The target is a zinc ribbon domain-containing protein from Bacteroidota. The site is mostly helical, with some loop residues, and mixes hydrophobic side chains with charged and polar ones. The binder is a nanobody, and both chains are numbered sequentially rather than by an antibody scheme. Every structure and binding change here is a computational prediction, not an experimental observation.

Target: MEVSMEREQVDYILVYFSYLMTSDEALALRHCTSSEKLATMTEGDREKMTPIYLSKGWLTDEKDALDLLKDGIDRFYQNVAERIMAEHADKVFMNKCPKCGRLARTPKARQCGHCGNEWR

Starting nanobody: EVQLVESGGGLVQAGGFLRLSCELRGSGKADVVTAWFRQAPGKEREFVAGMGALKISAEFVKGRFTISRDNAKSTVYLQMSSLKPEDTAIYFCARFVLNRSRGTLKFEEYWGRGTQVTVSS

The predicted pose of the binder on its target:
Amino acid sequence: MEVSMEREQVDYILVYFSYLMTSDEALALRHCTSSEKLATMTEGDREKMTPIYLSKGWLTDEKDALDLLKDGIDRFYQNVAERIMAEHADKVFMNKCPKCGRLARTPKARQCGHCGNEWR
Amino acid sequence: EVQLVESGGGLVQAGGFLRLSCELRGSGKADVVTAWFRQAPGKEREFVAGMGALKISAEFVKGRFTISRDNAKSTVYLQMSSLKPEDTAIYFCARFVLNRSRGTLKFEEYWGRGTQVTVSS
């Protein structure tokens, strides 16, 4: 049975605990976001920017990184978040509201953005 | 040999809905960006929405078009709602992929032949 985290939890982990990604995971994500950004540019801007992106290592042909993307980006995000929780749960603070159970906006928040409850 | 086949275009009244499909034929990889562009007569081709690391859409379609992917069918969809006469254009599917050619990395573009969308008032 596949374990599925809620998208809110996945996004929270990837925003605030991305330093726990492996090198291959970080490279795969950068490749995807860089490729998307290049694709949205005009043809002229894309021609100018592609060599720069390549020189900075923001695009990759490394197989180990690209294999992480084989089932698509949503599955990739899920897999990364699940791996982080499986291997580094002790470093991940899931700042859940004690009243409503929803994640606070940030790990350091003292107020729930969903129900308004405050805690210390 | 990569081939992109668009379908789903047609004539629809303003306010209507269409779903465009982009089928990937030949060698395709999940690590590439697939995007929709459109070109109206006398205008330059413009980005509409993309599927890669993120689902990204252009500001002029915000909230009206949704991009999605079915990896089992090797197909990317553009769900279009609340269509306006201004959306009339040929819609193209494109793929962007980093390939190595003769030792040099190149960000290559592959384009379909397009599908016509016509929105009447």
């Amino acid at each position: 049975m596949e374990v599925s985290m809620e998208r809110e939890q996945v996004d929270y982990i990837l925003v605030y605990f991305s330093y726990l990604m492996t090198s291959d995971e970080a490279l795969a994500l950068r490749h995807c976001t860089s490729s998307e950004k290049l694709a949205t540019m005009t043809e002229g801007d894309r021609e100018k920017m592609t060599p720069i992106y390549l020189s900075k290592g923001w695009l990759t042909d490394e197989k180990d990184a690209l294999d992480l993307l084989k089932d698509g980006i949503d599955r990739f995000y899920q897999n990364v978040a699940e791996r982080i929780m499986a291997e580094h749960a002790d470093k991940v603070f899931m700042n859940k509201c004690p009243k409503c159970g929803r994640l606070a906006r940030t790990p350091k928040a003292r107020q729930c953005g969903h129900c308004g409850n405050e805690w210390r | 040999e990569v081939q992109l086949v668009e379908s789903g275009g047609g004539l629809v009244q303003a306010g209507g809905f269409l779903r465009l499909s982009c089928e990937l034929r030949g060698s395709g990889k999940a690590d590439v960006v697939t995007a929709w562009f459109r070109q109206a007569p006398g205008k330059e081709r413009e980005f509409v929405a993309g599927m890669g690391a993120l689902k990204i859409s252009a500001e002029f379609v915000k909230g009206r078009f949704t991009i999605s992917r079915d990896n089992a069918k090797s197909t990317v969809y553009l769900q279009m709602s609340s269509l306006k006469p201004e959306d009339t254009a040929i819609y193209f599917c494109a793929r962007f992929v980093l390939n190595r050619s003769r030792g040099t990395l190149k960000f290559e573009e592959y384009w379909g032949r397009g599908t016509q969308v016509t929105v009447s008032s």

Each round mutates the best nanobody so far, the incumbent.

## Round 1

The T34S/S57Y/F107W variant is predicted to bind better and becomes the incumbent. Binder positions 34 and 57 make no steady contact before or after. In CDR3, W107 keeps the phenylalanine's packing against target S35, L38 and R46 and adds a hydrogen bond to target T50. The indole offers a donor that a phenyl ring lacks, a plausible source of the gain, though contacts also shift elsewhere: binder N71 bonds to target D74, while binder L98 loses packing.

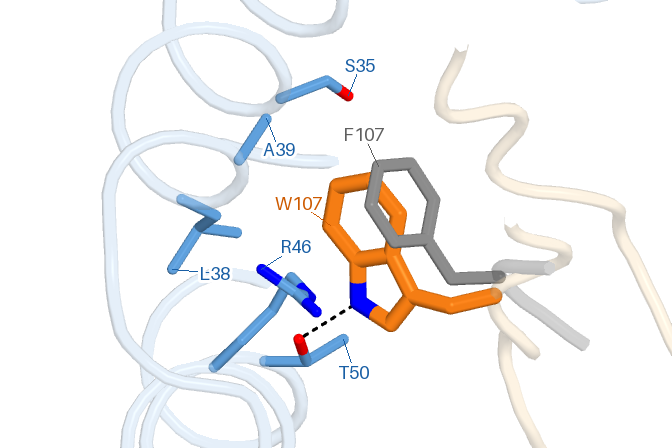
F107W among target S35, L38, R46 and T50, with the old side chain gray, the new one orange and the target blue. The close-ups each come from a single predicted structure, whose polar contacts are dashed; the text follows the consensus of the predictions, so the two can differ.

## Round 2

For V33L/M51H/I56G, the prediction is much weaker binding. In the incumbent, V33 in CDR1 rests on target S35, E36 and A39, while in CDR2 M51 grazes target E36 and I56 lies against target E36 and T40. Glycine removes that last side chain, and leucine may fit position 33 poorly, but without a reliable pose the cause stays open.

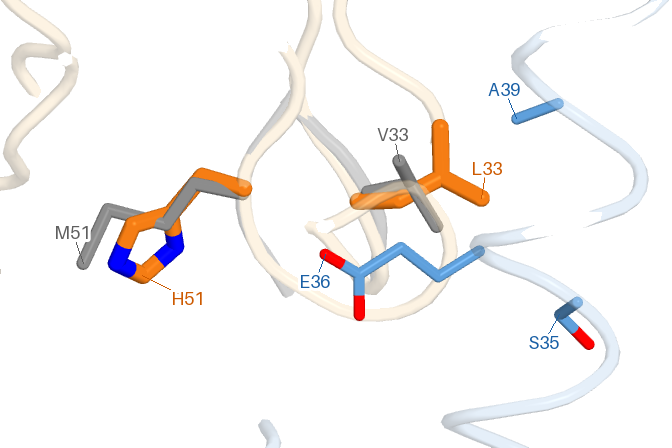
V33L and M51H laid onto the earlier design's pose, beside target S35, E36 and A39.

## Round 3

With V33Y/L54F/L105P, the nanobody is expected to bind far less strongly, and it finds no convincing placement. Tyrosine may crowd the valine's seat on the target helix. Phenylalanine replaces a CDR2 leucine touching target T33, and proline constrains CDR3 where leucine meets target L59 and D61. Their effects cannot be separated.

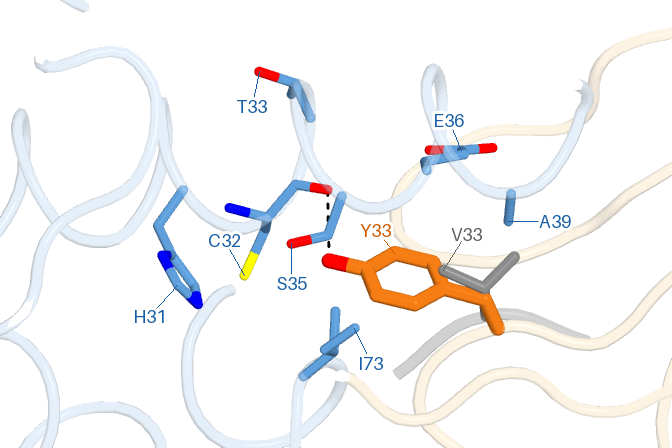
V33Y with target residues including S35, E36 and A39.

## Round 4

The L54M/F96Y/L105F change seems to hurt predicted binding badly. Binder L54 and L105 lose their leucine shapes, and F96, a CDR3 residue lying on target A39 and R46, gains a hydroxyl that may lack a partner. The pose is too uncertain to test that idea.

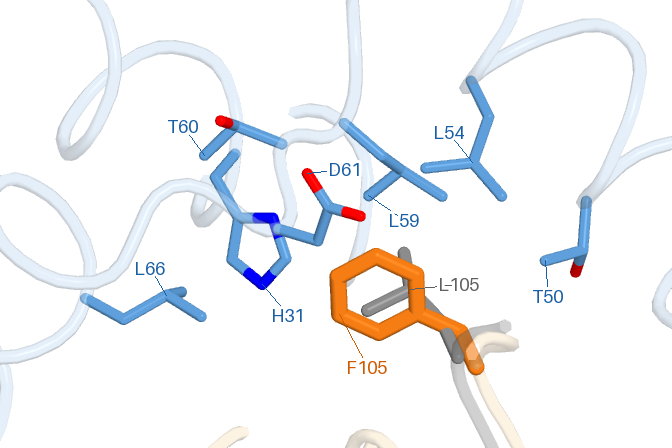
L105F with target residues including H31, L54, L59 and D61.

## Round 5

Carrying I56Y/L98K, the binder forms a much weaker modelled interaction than the incumbent, with no dependable pose. A large ring replaces the isoleucine on target E36 and T40, and a charge replaces the CDR3 leucine on target L59. Burying lysine against a hydrocarbon side chain would be costly, but that is only an inference.

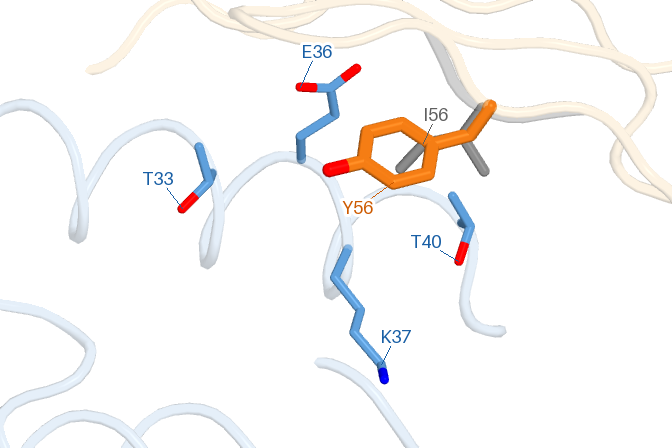
I56Y laid onto the earlier design's pose, near target T33, E36, K37 and T40.

## Round 6

The D31F/I56R/E109D variant has a better predicted interface and takes over as incumbent. R56 gives up the isoleucine's contact with target T40, but lies along target E36 and K37 and hydrogen-bonds to the backbone of target T33. Arginine suits such a surface, with a long stem for packing and a polar tip.

In CDR1, D31 only brushes target G72, and F31 finds no steady partner. In CDR3, D109 keeps the glutamate's salt bridge to target R46 and its unfavorable proximity to target E43. R56 shows the clearest new chemistry, though it is not tested alone.

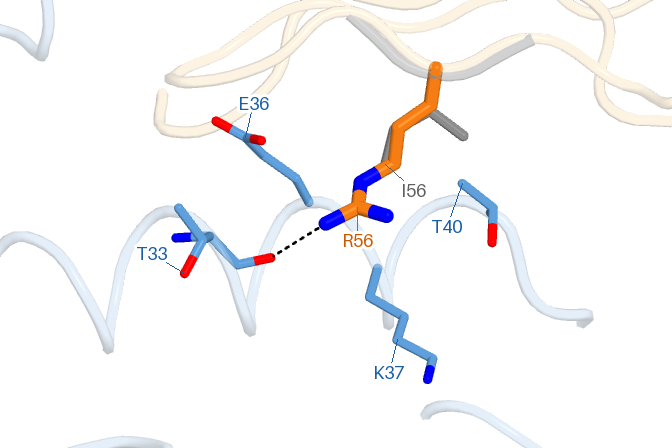
I56R beside target T33, E36, K37 and T40.

## Round 7

For L54Y/F96M, the computed verdict is essentially no change, so the incumbent stays. Binder Y54 keeps the hydrogen bond to target E36 and adds packing on target T33. That bond uses the binder's backbone, which probably explains why it survives the swap. Binder M96 covers target A39 as phenylalanine does, suggesting that a ring is unnecessary there.

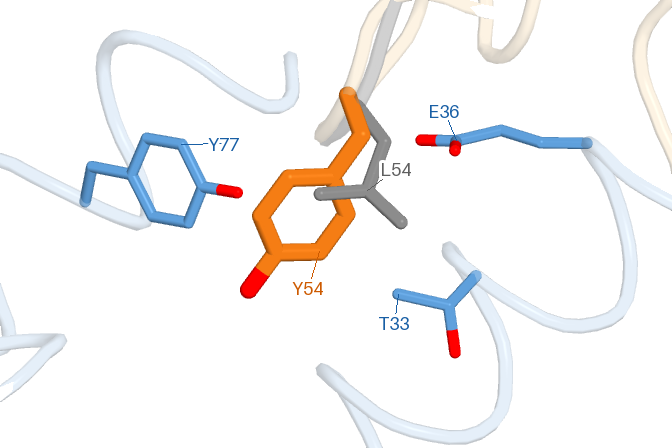
L54Y near target T33, E36 and Y77.

## Round 8

If the incumbent takes G52S/L105F, it is predicted to bind less strongly. Locally both mutations look useful. S52 in CDR2 hydrogen-bonds to target E36, which glycine scarcely reaches. Binder F105 retains target H31, L54 and L59, and trades target D61 for T60 and L66.

However, binder L54 loses its backbone bond to target E36, and binder R56 leaves target K37. The serine may disturb how CDR2 sits around the glutamate, although the phenylalanine could equally be responsible.

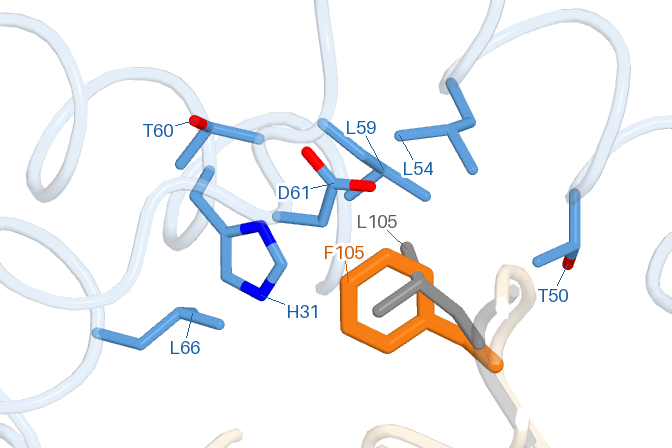
L105F among target H31, L54, L59, T60, D61 and L66.

## Round 9

L105M/W107D appears very damaging to computed binding, and no trustworthy pose emerges. Methionine is a fairly mild replacement for the leucine on target H31, L54, L59 and D61. Aspartate, though, removes the ring spanning target S35, L38 and R46 and the donor to target T50, making it the likelier culprit.

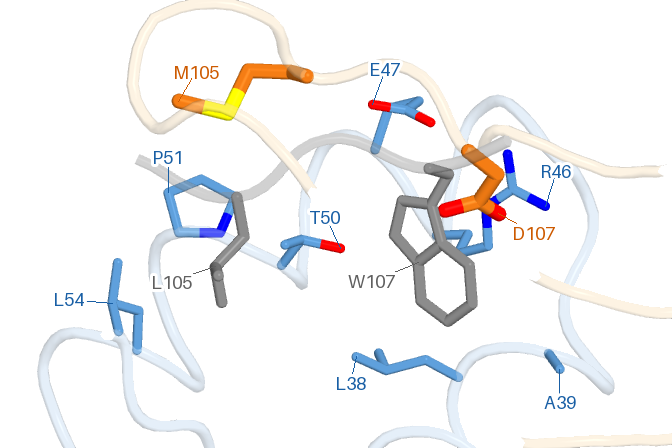
L105M and W107D laid onto the earlier design's pose, near target L38, R46, T50 and L54.

## Round 10

With R56I/L105I, the modelled interaction is weaker than the incumbent's. Binder I56 returns to target E36 and T40, giving up target K37 and the bond to the target T33 backbone. Binder I105, branched closer to the main chain than leucine, keeps target L54, L59 and D61 but misses H31. Either loss could matter.

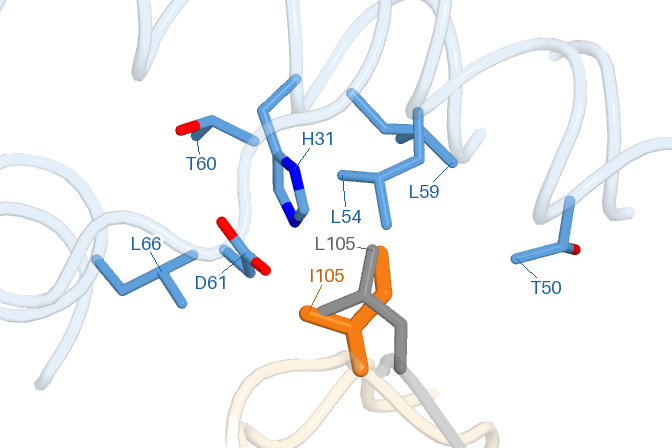
L105I with target H31, L54, L59 and D61.

## Round 11

The G52S/T104R/W107Y variant is predicted to bind far worse. Serine again adds a side chain beside target E36, and arginine replaces a CDR3 threonine at the fringe of target L54. Tyrosine keeps a ring at binder position 107 but moves the donor, which may no longer reach target T50. With no settled pose, none can be singled out.

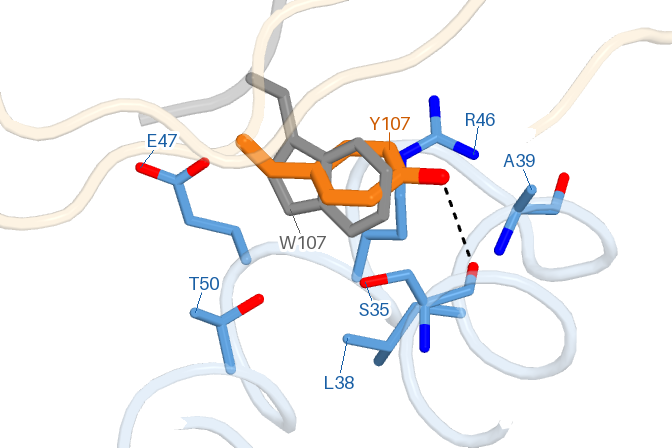
W107Y near target S35, L38, R46 and T50.

## Round 12

For A30G/V33I, the prediction is improved binding, and this becomes the incumbent. Where binder A30 simply rests on target K70, G30 makes a main-chain hydrogen bond with its backbone. Binder I33 keeps target E36 and A39 and reaches S35, adding one carbon while preserving valine's branching.

Binder F31, previously idle, now settles against target C32, E36 and I73. Glycine's flexibility may let CDR1 reseat and bring that ring into use.

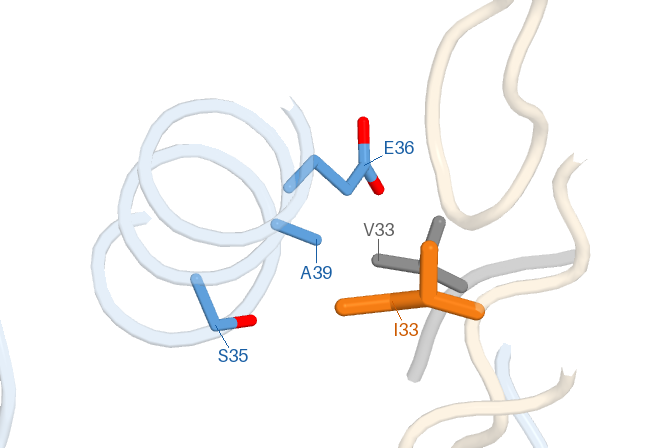
V33I against target S35, E36 and A39.

## Round 13

With L54S/F96I, the nanobody is expected to bind about as strongly as before, and the incumbent holds. Binder S54 gives up packing on target T33, keeps the backbone bond to target E36 and bonds to it through the hydroxyl too. Binder I96 still covers target A39. The extra bond may offset the lost packing, which includes a little in CDR3.

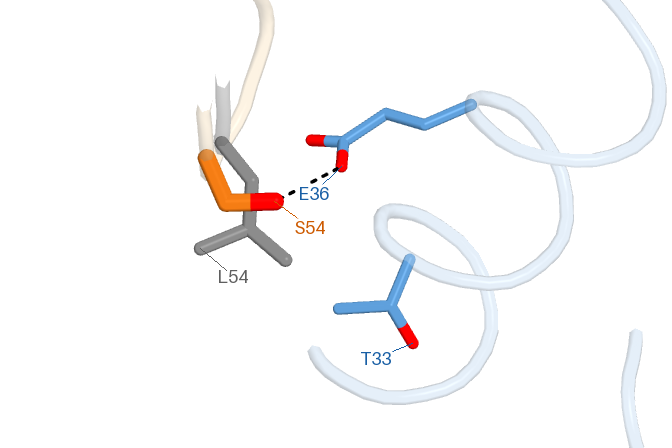
L54S beside target T33 and E36.

## Round 14

K29S/L54S/F96I seems to do little to predicted binding and is not kept. Binder S54 and I96 behave as in the previous round. Binder position 29 merely skims target K70 as either lysine or serine, so removing the like charge brings no evident benefit.

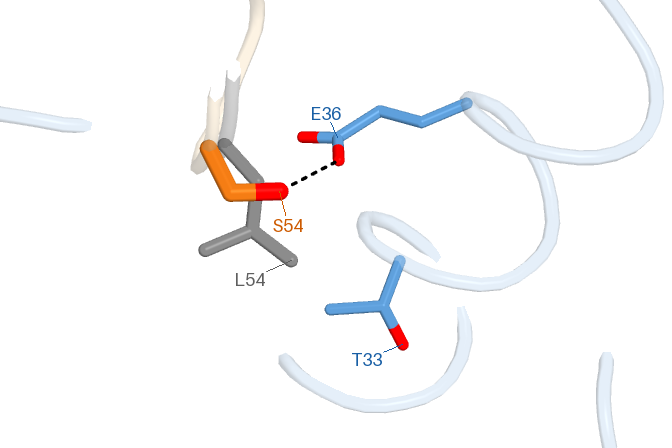
L54S with target T33 and E36.

## Round 15

Carrying R100K/G103D/L105K, the binder makes a far weaker computed interaction. In CDR3, R100 bonds to the backbone of target D61 and lies on target D61, K63 and L66, whereas K100 holds nothing steadily despite the same charge. Binder position 103 loses its faint contact with target L54 and D61.

Binder K105 abandons the leucine's seat on target H31, L54, L59, T60 and D61, only brushing L54 and nearby residues. This part of CDR3 largely lets go, which probably explains the drop.

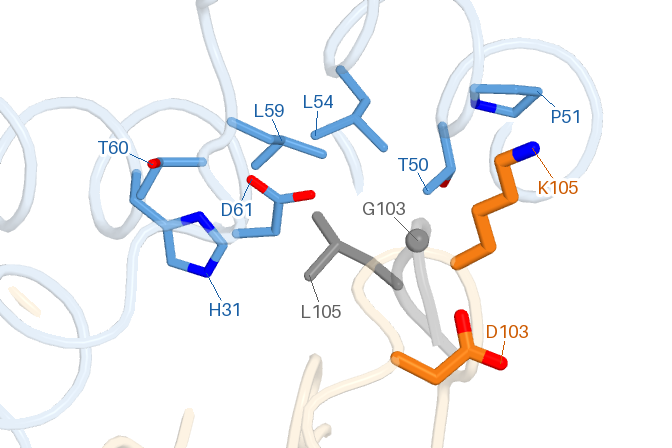
L105K and G103D near target H31, L54, L59 and D61.

## Round 16

For the L54I/R100V/L105N variant, predicted binding is about the same, and the incumbent remains. Binder I54 preserves the leucine's contacts. Binder N105 keeps target L54 and picks up T50, leaving the rest of its patch. Binder V100 loses arginine's hydrogen bond but packs on target H31, L54 and D61, where L105 used to sit. Valine may therefore compensate for the missing leucine, and a new backbone bond from binder A53 to target Y77 may help.

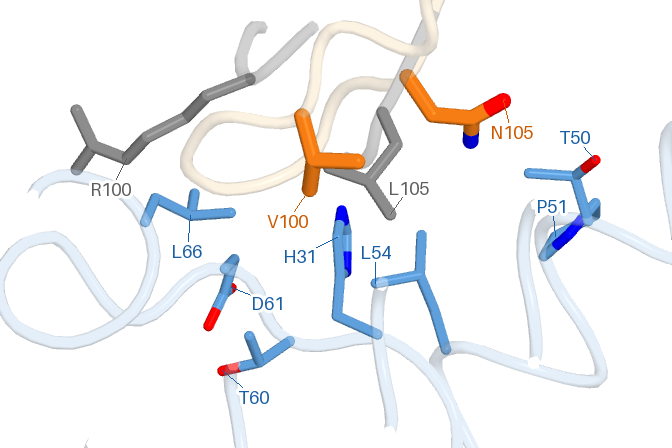
L105N and R100V among target H31, T50, L54 and D61.

## What this target wants

The best design comes from round 12. It carries A30G/D31F/V33I/T34S/I56R/S57Y/F107W/E109D and is predicted to bind far better than the start, with a confidently modelled interface.

Final nanobody: EVQLVESGGGLVQAGGFLRLSCELRGSGKGFVISAWFRQAPGKEREFVAGMGALKRYAEFVKGRFTISRDNAKSTVYLQMSSLKPEDTAIYFCARFVLNRSRGTLKWEDYWGRGTQVTVSS

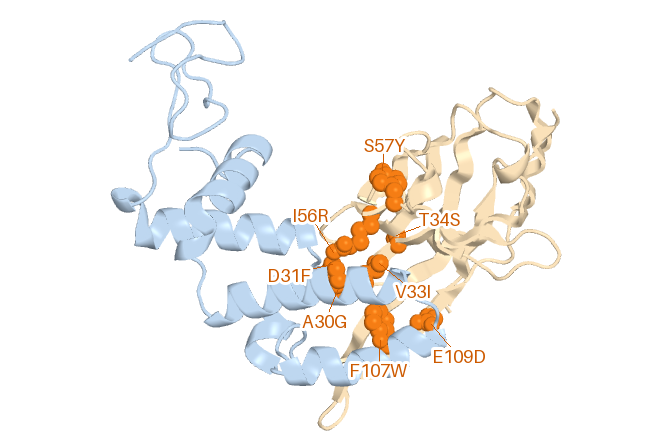
The final complex, with the target pale blue, the binder pale orange and side chains that differ from the start as orange spheres.

Since mutations always come in groups, individual preferences are inferred. In CDR1, the predictions favor flexible G30 beside target K70, aromatic F31 on target C32, L69 and I73, and compact, β-branched I33 on target S35, E36 and A39.

In CDR2, they favor surrounding target E36 with backbone hydrogen bonds from binder positions 53 and 54 and, in the final model, a salt bridge from R56. The side chain at 54 can vary widely. In the framework, binder F47 covers target T40, while binder R69 and N71 engage target D74.

In CDR3, they favor W107 for packing on target L38 and R46 and bonding to T50, and an acid at 109 to pair with target R46. Binder position 96 accepts several hydrophobic residues. The patch around target H31, L54 and L59 wants nonpolar cover, supplied by binder L98 and L105, with R100 holding the adjacent target loop. Valine at 100 may supply some of that cover instead.

The predictions argue against leucine or tyrosine at binder position 33, serine at 52, replacing W107, and lysine at 98 or 105. Each appears only in variants expected to bind worse, though always alongside other mutations.